# Mutating a nanobody against a YppE family protein

A phenylalanine sits on one helix of our target, a YppE family protein from Bacillaceae, in a patch of greasy side chains bordered by charged ones. The starting binder, a 118-residue nanobody, meets this patch mainly with its three variable loops, CDR1 to CDR3.

Target sequence: MKIEELIIGTEKMKDYLTKTDEIYESVRETKEEADFYSTIKPFVDEIHEYSEQWCEQASNWVKENKPRNIYPQQLDAAKENLREICVQAFFPKTSYSRFKHNVHSINYTLEKLLTEIRKKEK

Starting nanobody: QVQLVETGGGLVQPGGSLKLSCAASGSILPGADMGWYRQAPGKQRELVATMDFLGRTKSEDSVKGRFTISRDNAKNTVYLQMNSLKPEDTAVYYCNAYRTFGTKTNYWGQGTQVTVSS

The predicted pose of the binder on its target:
Amino acid sequence: MKIEELIIGTEKMKDYLTKTDEIYESVRETKEEADFYSTIKPFVDEIHEYSEQWCEQASNWVKENKPRNIYPQQLDAAKENLREICVQAFFPKTSYSRFKHNVHSINYTLEKLLTEIRKKEK
Amino acid sequence: QVQLVETGGGLVQPGGSLKLSCAASGSILPGADMGWYRQAPGKQRELVATMDFLGRTKSEDSVKGRFTISRDNAKNTVYLQMNSLKPEDTAVYYCNAYRTFGTKTNYWGQGTQVTVSS
Repeated sequence: MKIEELIIGTEKMKDYLTKTDEIYESVRETKEEADFYSTIKPFVDEIHEYSEQWCEQASNWVKENKPRNIYPQQLDAAKENLREICVQAFFPKTSYSRFKHNVHSINYTLEKLLTEIRKKEK
Repeated sequence: QVQLVETGGGLVQPGGSLKLSCAASGSILPGADMGWYRQAPGKQRELVATMDFLGRTKSEDSVKGRFTISRDNAKNTVYLQMNSLKPEDTAVYYCNAYRTFGTKTNYWGQGTQVTVSS
């Protein structure tokens, strides 16, 4: 995989995270349930499929390039957390502070990966 | 490639009703927001009503209480129910589908003419 493709792919992960956070804020405000078949399932399925592909590619890059301060286990944790919170976003009983902590934690991992990739891009 | 096709426009008397339809010729990616816009002669295109990804709707002040956006996901179709029509509602009405995350999209239909005659 080209390094540019991994950068674009990691930015796409951040787009999904941002949208997940927007959904949570919206659902939390309105308390309205989204339709499972037309809204929840397709959104979750898209993120679950893409995050799996991203994690494999990002983990392979990290294993090969061995950047400082980022490891495959952190990438796997970010994937699993995103897969979980993209569902939780539609169900407002999730604690606000816990949800936001997960959003920030995932974003931190994604940003750290981008930083290390860009150091190698030269 | 997705094409949006508006139908249901026509000539109507003041106080009348019309229901516009916007059908996609292919699959619109799940998570798209939908909107209806209109453009009167010599004016800029303006937003009329929206339905976001979660199904929440909003009508602009100029049409609030008179126009309602709705969706039939099974038919991949969005509607604009227009009631209590006024001559100032005369315009070409456009459907828009857009998505700002993941695989991004922005599709416009060709428009359908609505004429409210005095």

Numbering is sequential along each chain. All structures, and all verdicts on whether binding rises, falls or holds, are computed rather than measured. Each trial mutates the best design so far, called the reference.

## Trial 1: F53Y and F101D

The binder's F53, in CDR2, rests against target K19, I23, T39 and F43. Its F101, in CDR3, meets target Y16, K19 and F43.

Q: What's the likely effect of F53Y with F101D?

A: Likely a large loss in binding, with no reliable bound pose. Added polarity may disrupt the greasy contact, though neither mutation can be singled out.

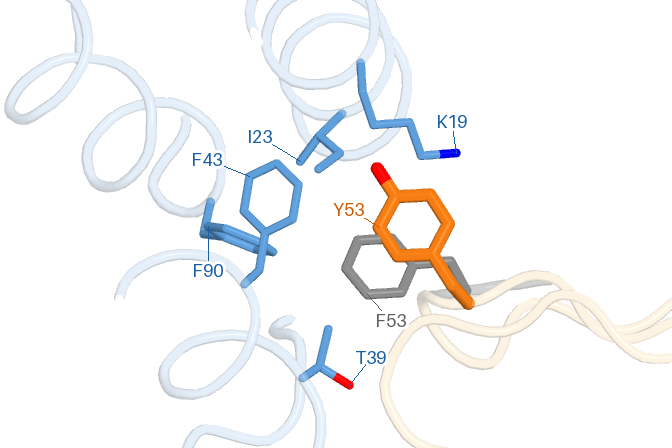
F53Y laid onto the earlier pose near target K19, T39 and F43, with the old side chain gray, the new one orange and target residues blue. Throughout, dashed lines are the polar contacts of just the one model drawn; the text goes by what most predictions agree on, which may be fewer bonds.

## Trial 2: T103Q

In CDR3, T103 hydrogen-bonds to target K12.

Q: The claim is that T103Q binds better than the reference. Agree or disagree?

A: Disagree; it's predicted to be about equal, so the reference stays. Glutamine only grazes target K12 and E46, suggesting that the original hydrogen bond contributes little.

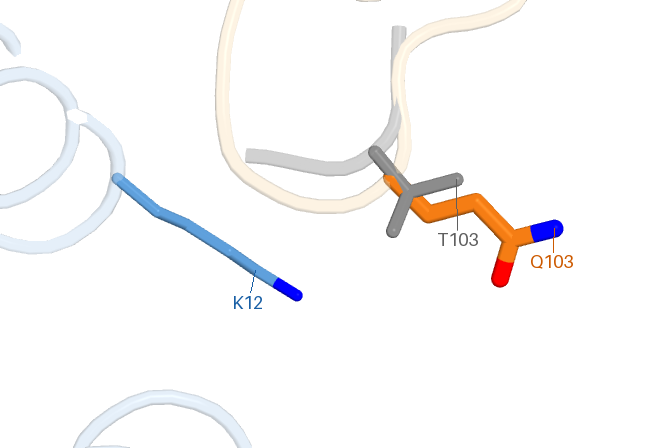
T103Q beside target K12.

## Trial 3: P30Y and R99F

P30, in CDR1, leans on target P42, while R99, in CDR3, forms a salt bridge with target E46.

Q: How would you describe the impact of P30Y with R99F?

A: Strongly negative, most likely. No convincing complex emerges. Phenylalanine cannot keep the salt bridge, a plausible cause, but the bulky tyrosine may also contribute.

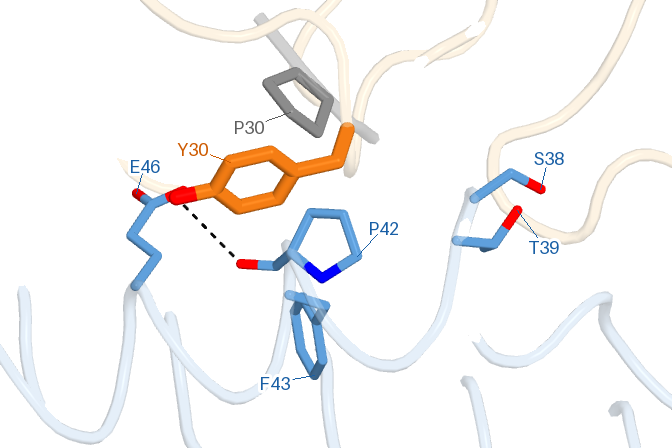
P30Y near target S38, P42 and F43.

## Trial 4: F53A and F101Y

The binder's F53 and F101 both touch target K19 and F43.

Q: What's the likely effect of F53A with F101Y?

A: Likely a steep drop in binding, and the nanobody's placement becomes uncertain. Removing one ring and adding a hydroxyl to the other may spoil their shared packing.

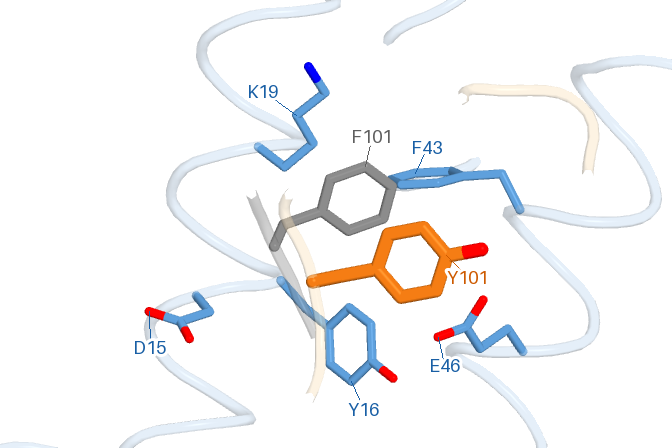
F101Y laid onto the earlier pose near target Y16, K19 and F43.

## Trial 5: G102M and T103S

In CDR3, G102 brushes target K12, D15 and Y16, and T103 hydrogen-bonds to that lysine.

Q: G102M with T103S beats the reference: agree or disagree?

A: Disagree; predicted binding is far worse, without a dependable pose. Since position 103 tolerates glutamine, suspicion falls on 102, where the loop may need glycine's smallness or flexibility.

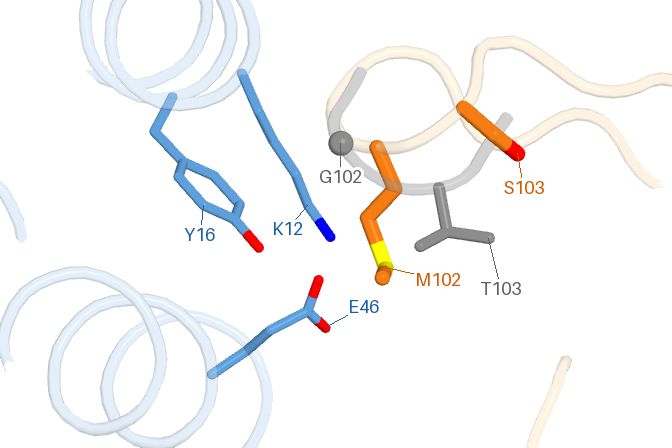
G102M and T103S near target K12, Y16 and E46.

## Trial 6: F53Y

This mutation adds a hydroxyl to the CDR2 ring lying against target K19, I23, T39 and F43.

Q: How would you describe the impact of F53Y alone?

A: Negative, most likely. Tyrosine gains a backbone hydrogen bond to target T39 and keeps the other packing, except with F43. A longer, more polar ring may fit this greasy spot less well.

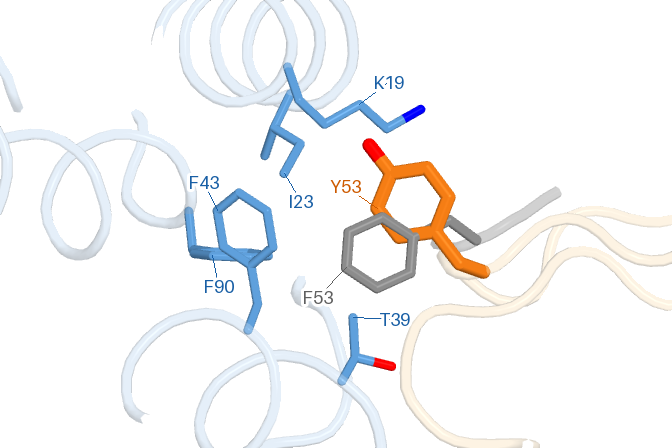
F53Y among target K19, I23, T39 and F43.

## Trial 7: R99G

The binder's R99 pairs its positive charge with target E46.

Q: What's the likely effect of R99G?

A: Likely a large loss in binding, leaving no trustworthy pose. This isolates position 99 and suggests that the salt bridge matters, although glycine could also loosen CDR3.

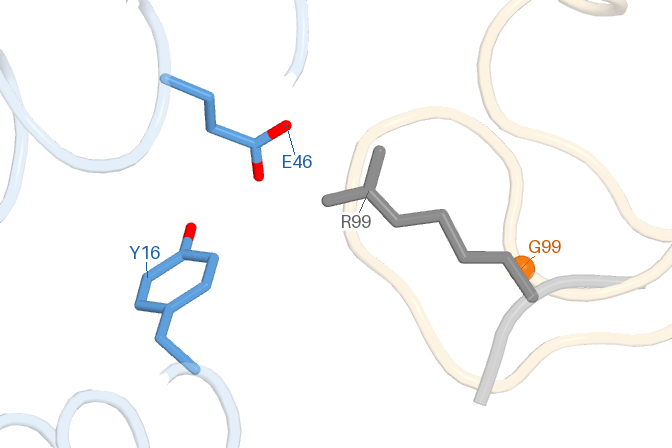
R99G laid onto the earlier pose near target Y16 and E46.

## Trial 8: R99Y and T103Y

From CDR3, R99 reaches target E46 and T103 reaches target K12.

Q: R99Y with T103Y makes a better binder: agree or disagree?

A: Disagree; it's expected to bind far worse, and no clear pose emerges. Losing the positive charge at 99 could explain this, as with phenylalanine and glycine.

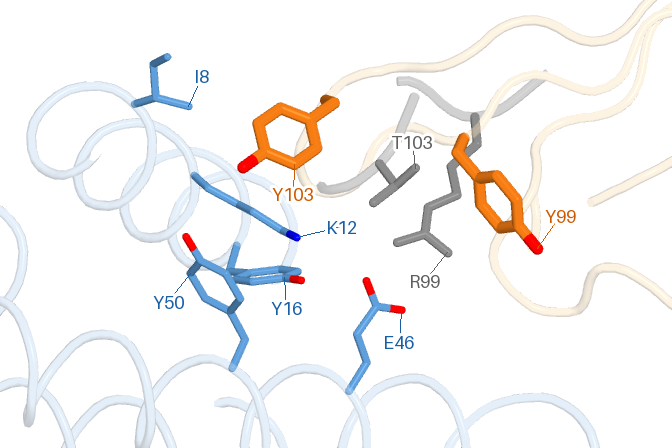
R99Y and T103Y near target K12, Y16 and E46.

## Trial 9: F53Q and R56Y

In CDR2, F53 covers the patch around target I23 and F43, and R56 hydrogen-bonds to target S26.

Q: How would you describe the impact of F53Q with R56Y?

A: Very negative, most likely. The pose is too uncertain to read. Glutamine may be too polar for the patch, tyrosine may miss the serine, or both.

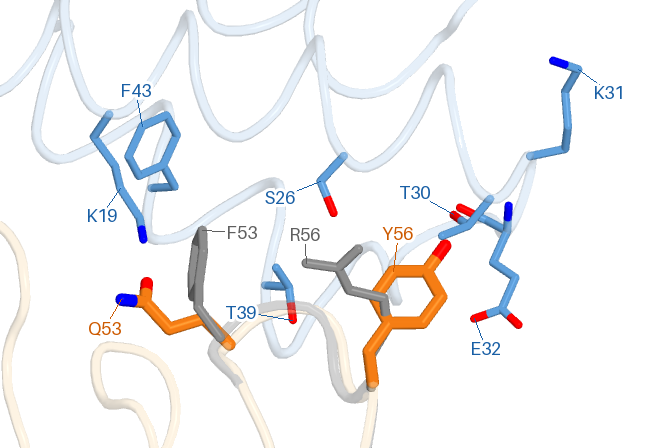
F53Q and R56Y laid onto the earlier pose near target K19, S26 and F43.

## Trial 10: G31L

G31, in CDR1, has no side chain and makes no consistent contact with the target.

Q: What's the likely effect of G31L?

A: Likely a gain in binding, and G31L joins the reference. Leucine settles against target P42 and F43, probably burying hydrophobic surface that glycine leaves uncovered.

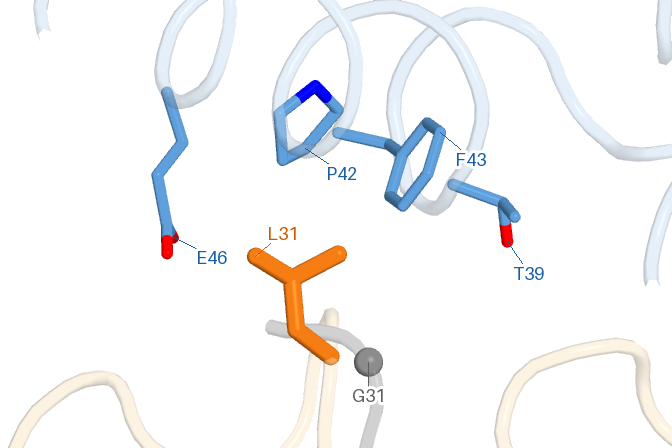
G31L near target T39, P42 and F43.

## Trial 11: P30S and T103D

The binder's P30 sits against target P42, and its T103 hydrogen-bonds to target K12.

Q: P30S with T103D improves on the reference: agree or disagree?

A: Agree, it's predicted to bind better, and both mutations carry forward. Serine only skims target P42, while aspartate forms a salt bridge with K12. That charge pair is an appealing explanation, but neither mutation is tested alone.

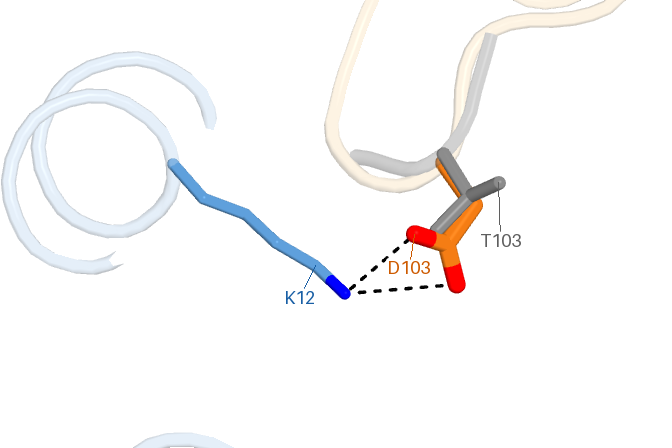
T103D beside target K12.

## Trial 12: F101Q and G102Y

In CDR3, F101 nestles against target Y16, K19 and F43, while G102 lightly touches target K12, D15 and Y16.

Q: How would you describe the impact of F101Q with G102Y?

A: Sharply negative, most likely, with no credible pose. The pair removes a well-packed ring and adds bulk where there may be no room.

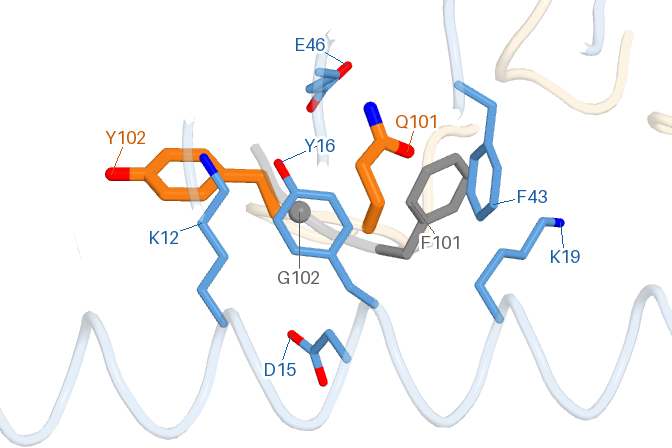
F101Q and G102Y near target D15, Y16, K19 and F43.

## Trial 13: L31R

The binder's L31 lies against target P42 and F43.

Q: What's the likely effect of L31R?

A: Likely a large loss in binding. Arginine forms a salt bridge with target E46, and binder T100 gains a hydrogen bond to target K19. These apparently cannot replace leucine's packing, and the new charge may compete with binder R99.

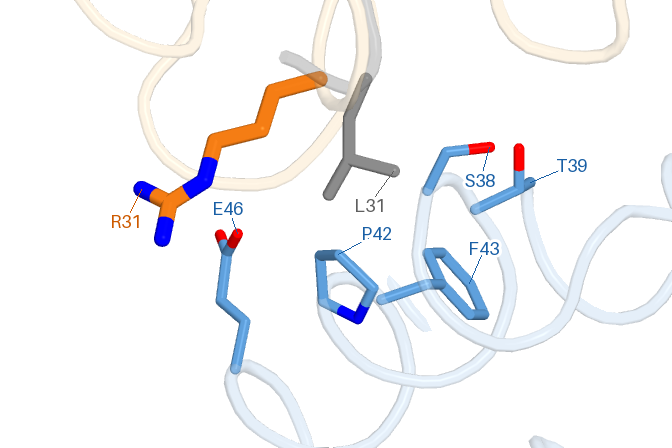
L31R near target P42, F43 and E46.

## Trial 14: F53L and Y98L

In the current reference, binder F53 contacts target K19, I23 and T39. Y98, in CDR3, has no lasting target contact.

Q: F53L with Y98L outdoes the reference: agree or disagree?

A: Agree, modelled binding improves, and both mutations are kept. Binder L53 rests on target K19 and makes a backbone hydrogen bond to T39, while binder L98 still lacks a regular partner. Tyrosine at 53 makes that bond too, so leucine's compact, nonpolar shape or an indirect effect of Y98L may matter more.

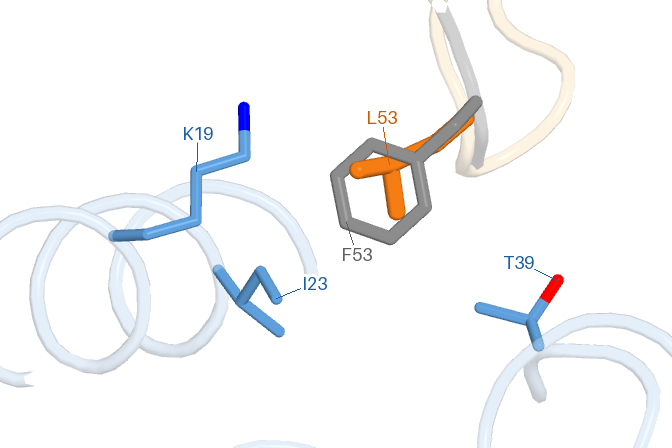
F53L among target K19, I23 and T39.

## Trial 15: R56W

In CDR2, R56 offers a hydrogen bond to target S26.

Q: How would you describe the impact of R56W?

A: Strongly negative, most likely. Tryptophan loses that bond and only glances off target I8 and D15, well away from S26. This suggests that the whole nanobody shifts.

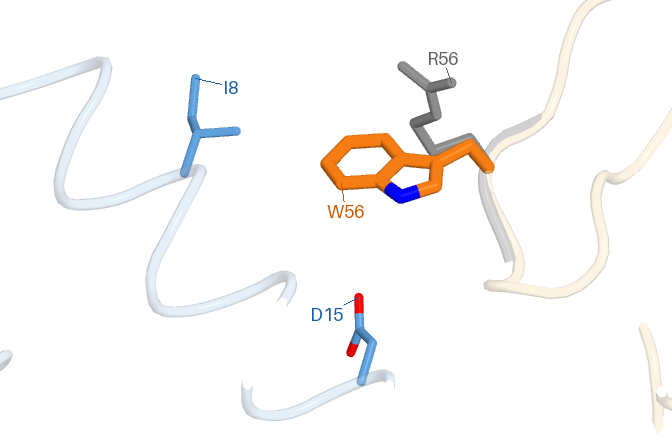
R56W near target I8 and D15, with the old binder laid onto the new pose.

## Trial 16: S30T and L31F

In CDR1, S30 grazes target P42, and L31 now fits against target T39, P42 and F43.

Q: What's the likely effect of S30T with L31F?

A: Likely a major loss in binding. Threonine brushes target S38, and phenylalanine keeps P42 and F43 but not T39. Binder D33 gains a salt bridge with target K19, while binder L53 loses its backbone hydrogen bond to T39. The larger side chains may push the loops out of place.

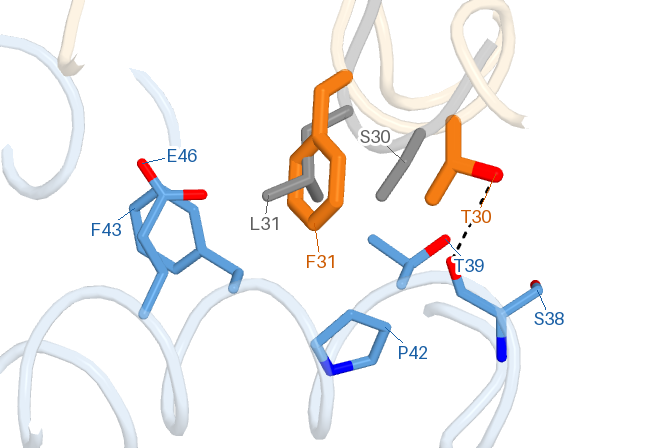
S30T and L31F near target S38, T39, P42 and F43.

## Trial 17: L54F and G102T

L54, in CDR2, contacts target I23 and F90, while binder G102 skims target K12, D15 and Y16.

Q: L54F with G102T binds better than the reference: agree or disagree?

A: Disagree; computed binding is far worse, and no pose is convincing. Either enlargement could cause crowding, and the result echoes the other replacements of G102.

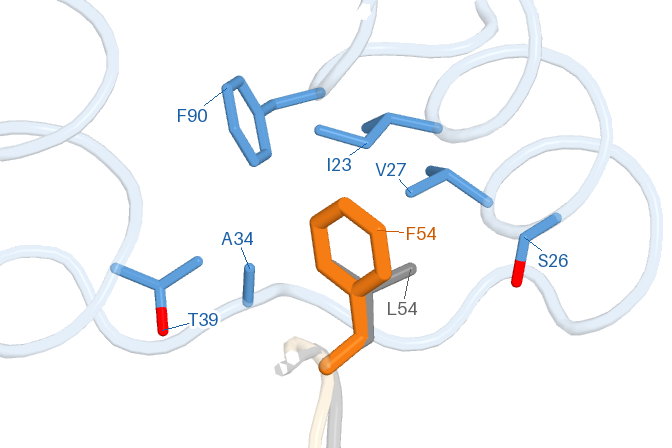
L54F laid onto the earlier pose near target I23, V27 and F90.

## The resulting design

The best design comes from trial 14 and carries P30S, G31L, F53L, Y98L and T103D. It is predicted to bind far better than the start, through a confidently modelled interface.

Final nanobody: QVQLVETGGGLVQPGGSLKLSCAASGSILSLADMGWYRQAPGKQRELVATMDLLGRTKSEDSVKGRFTISRDNAKNTVYLQMNSLKPEDTAVYYCNALRTFGDKTNYWGQGTQVTVSS

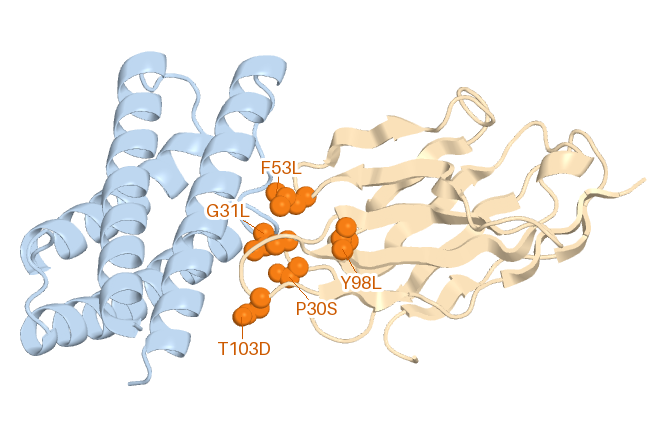
The whole final complex, with the target pale blue, the binder pale orange and side chains that differ from the start as orange spheres.

## What this target wants

The predictions favor a hydrophobic center. Binder L31 covers target T39, P42 and F43, binder L53 and L54 meet target K19, I23 and F90, and binder F101 lies against target Y16, K19 and F43.

Around that center, they favor complementary charges: binder R99 with target E46, D103 with target K12, and K104 with target D15. Binder R56 and framework residue N73 add hydrogen bonds to target S26 and S38, though N73 and K104 are never mutated.

They argue against removing the binder's R99, and against arginine at 31, tyrosine at 53 or tryptophan at 56. Phenylalanine at 31 or 54, polar residues at 101 and side chains at 102 also fare poorly, although only paired mutations show this. A new salt bridge or hydrogen bond is not enough to improve predicted binding when it comes at the expense of good packing.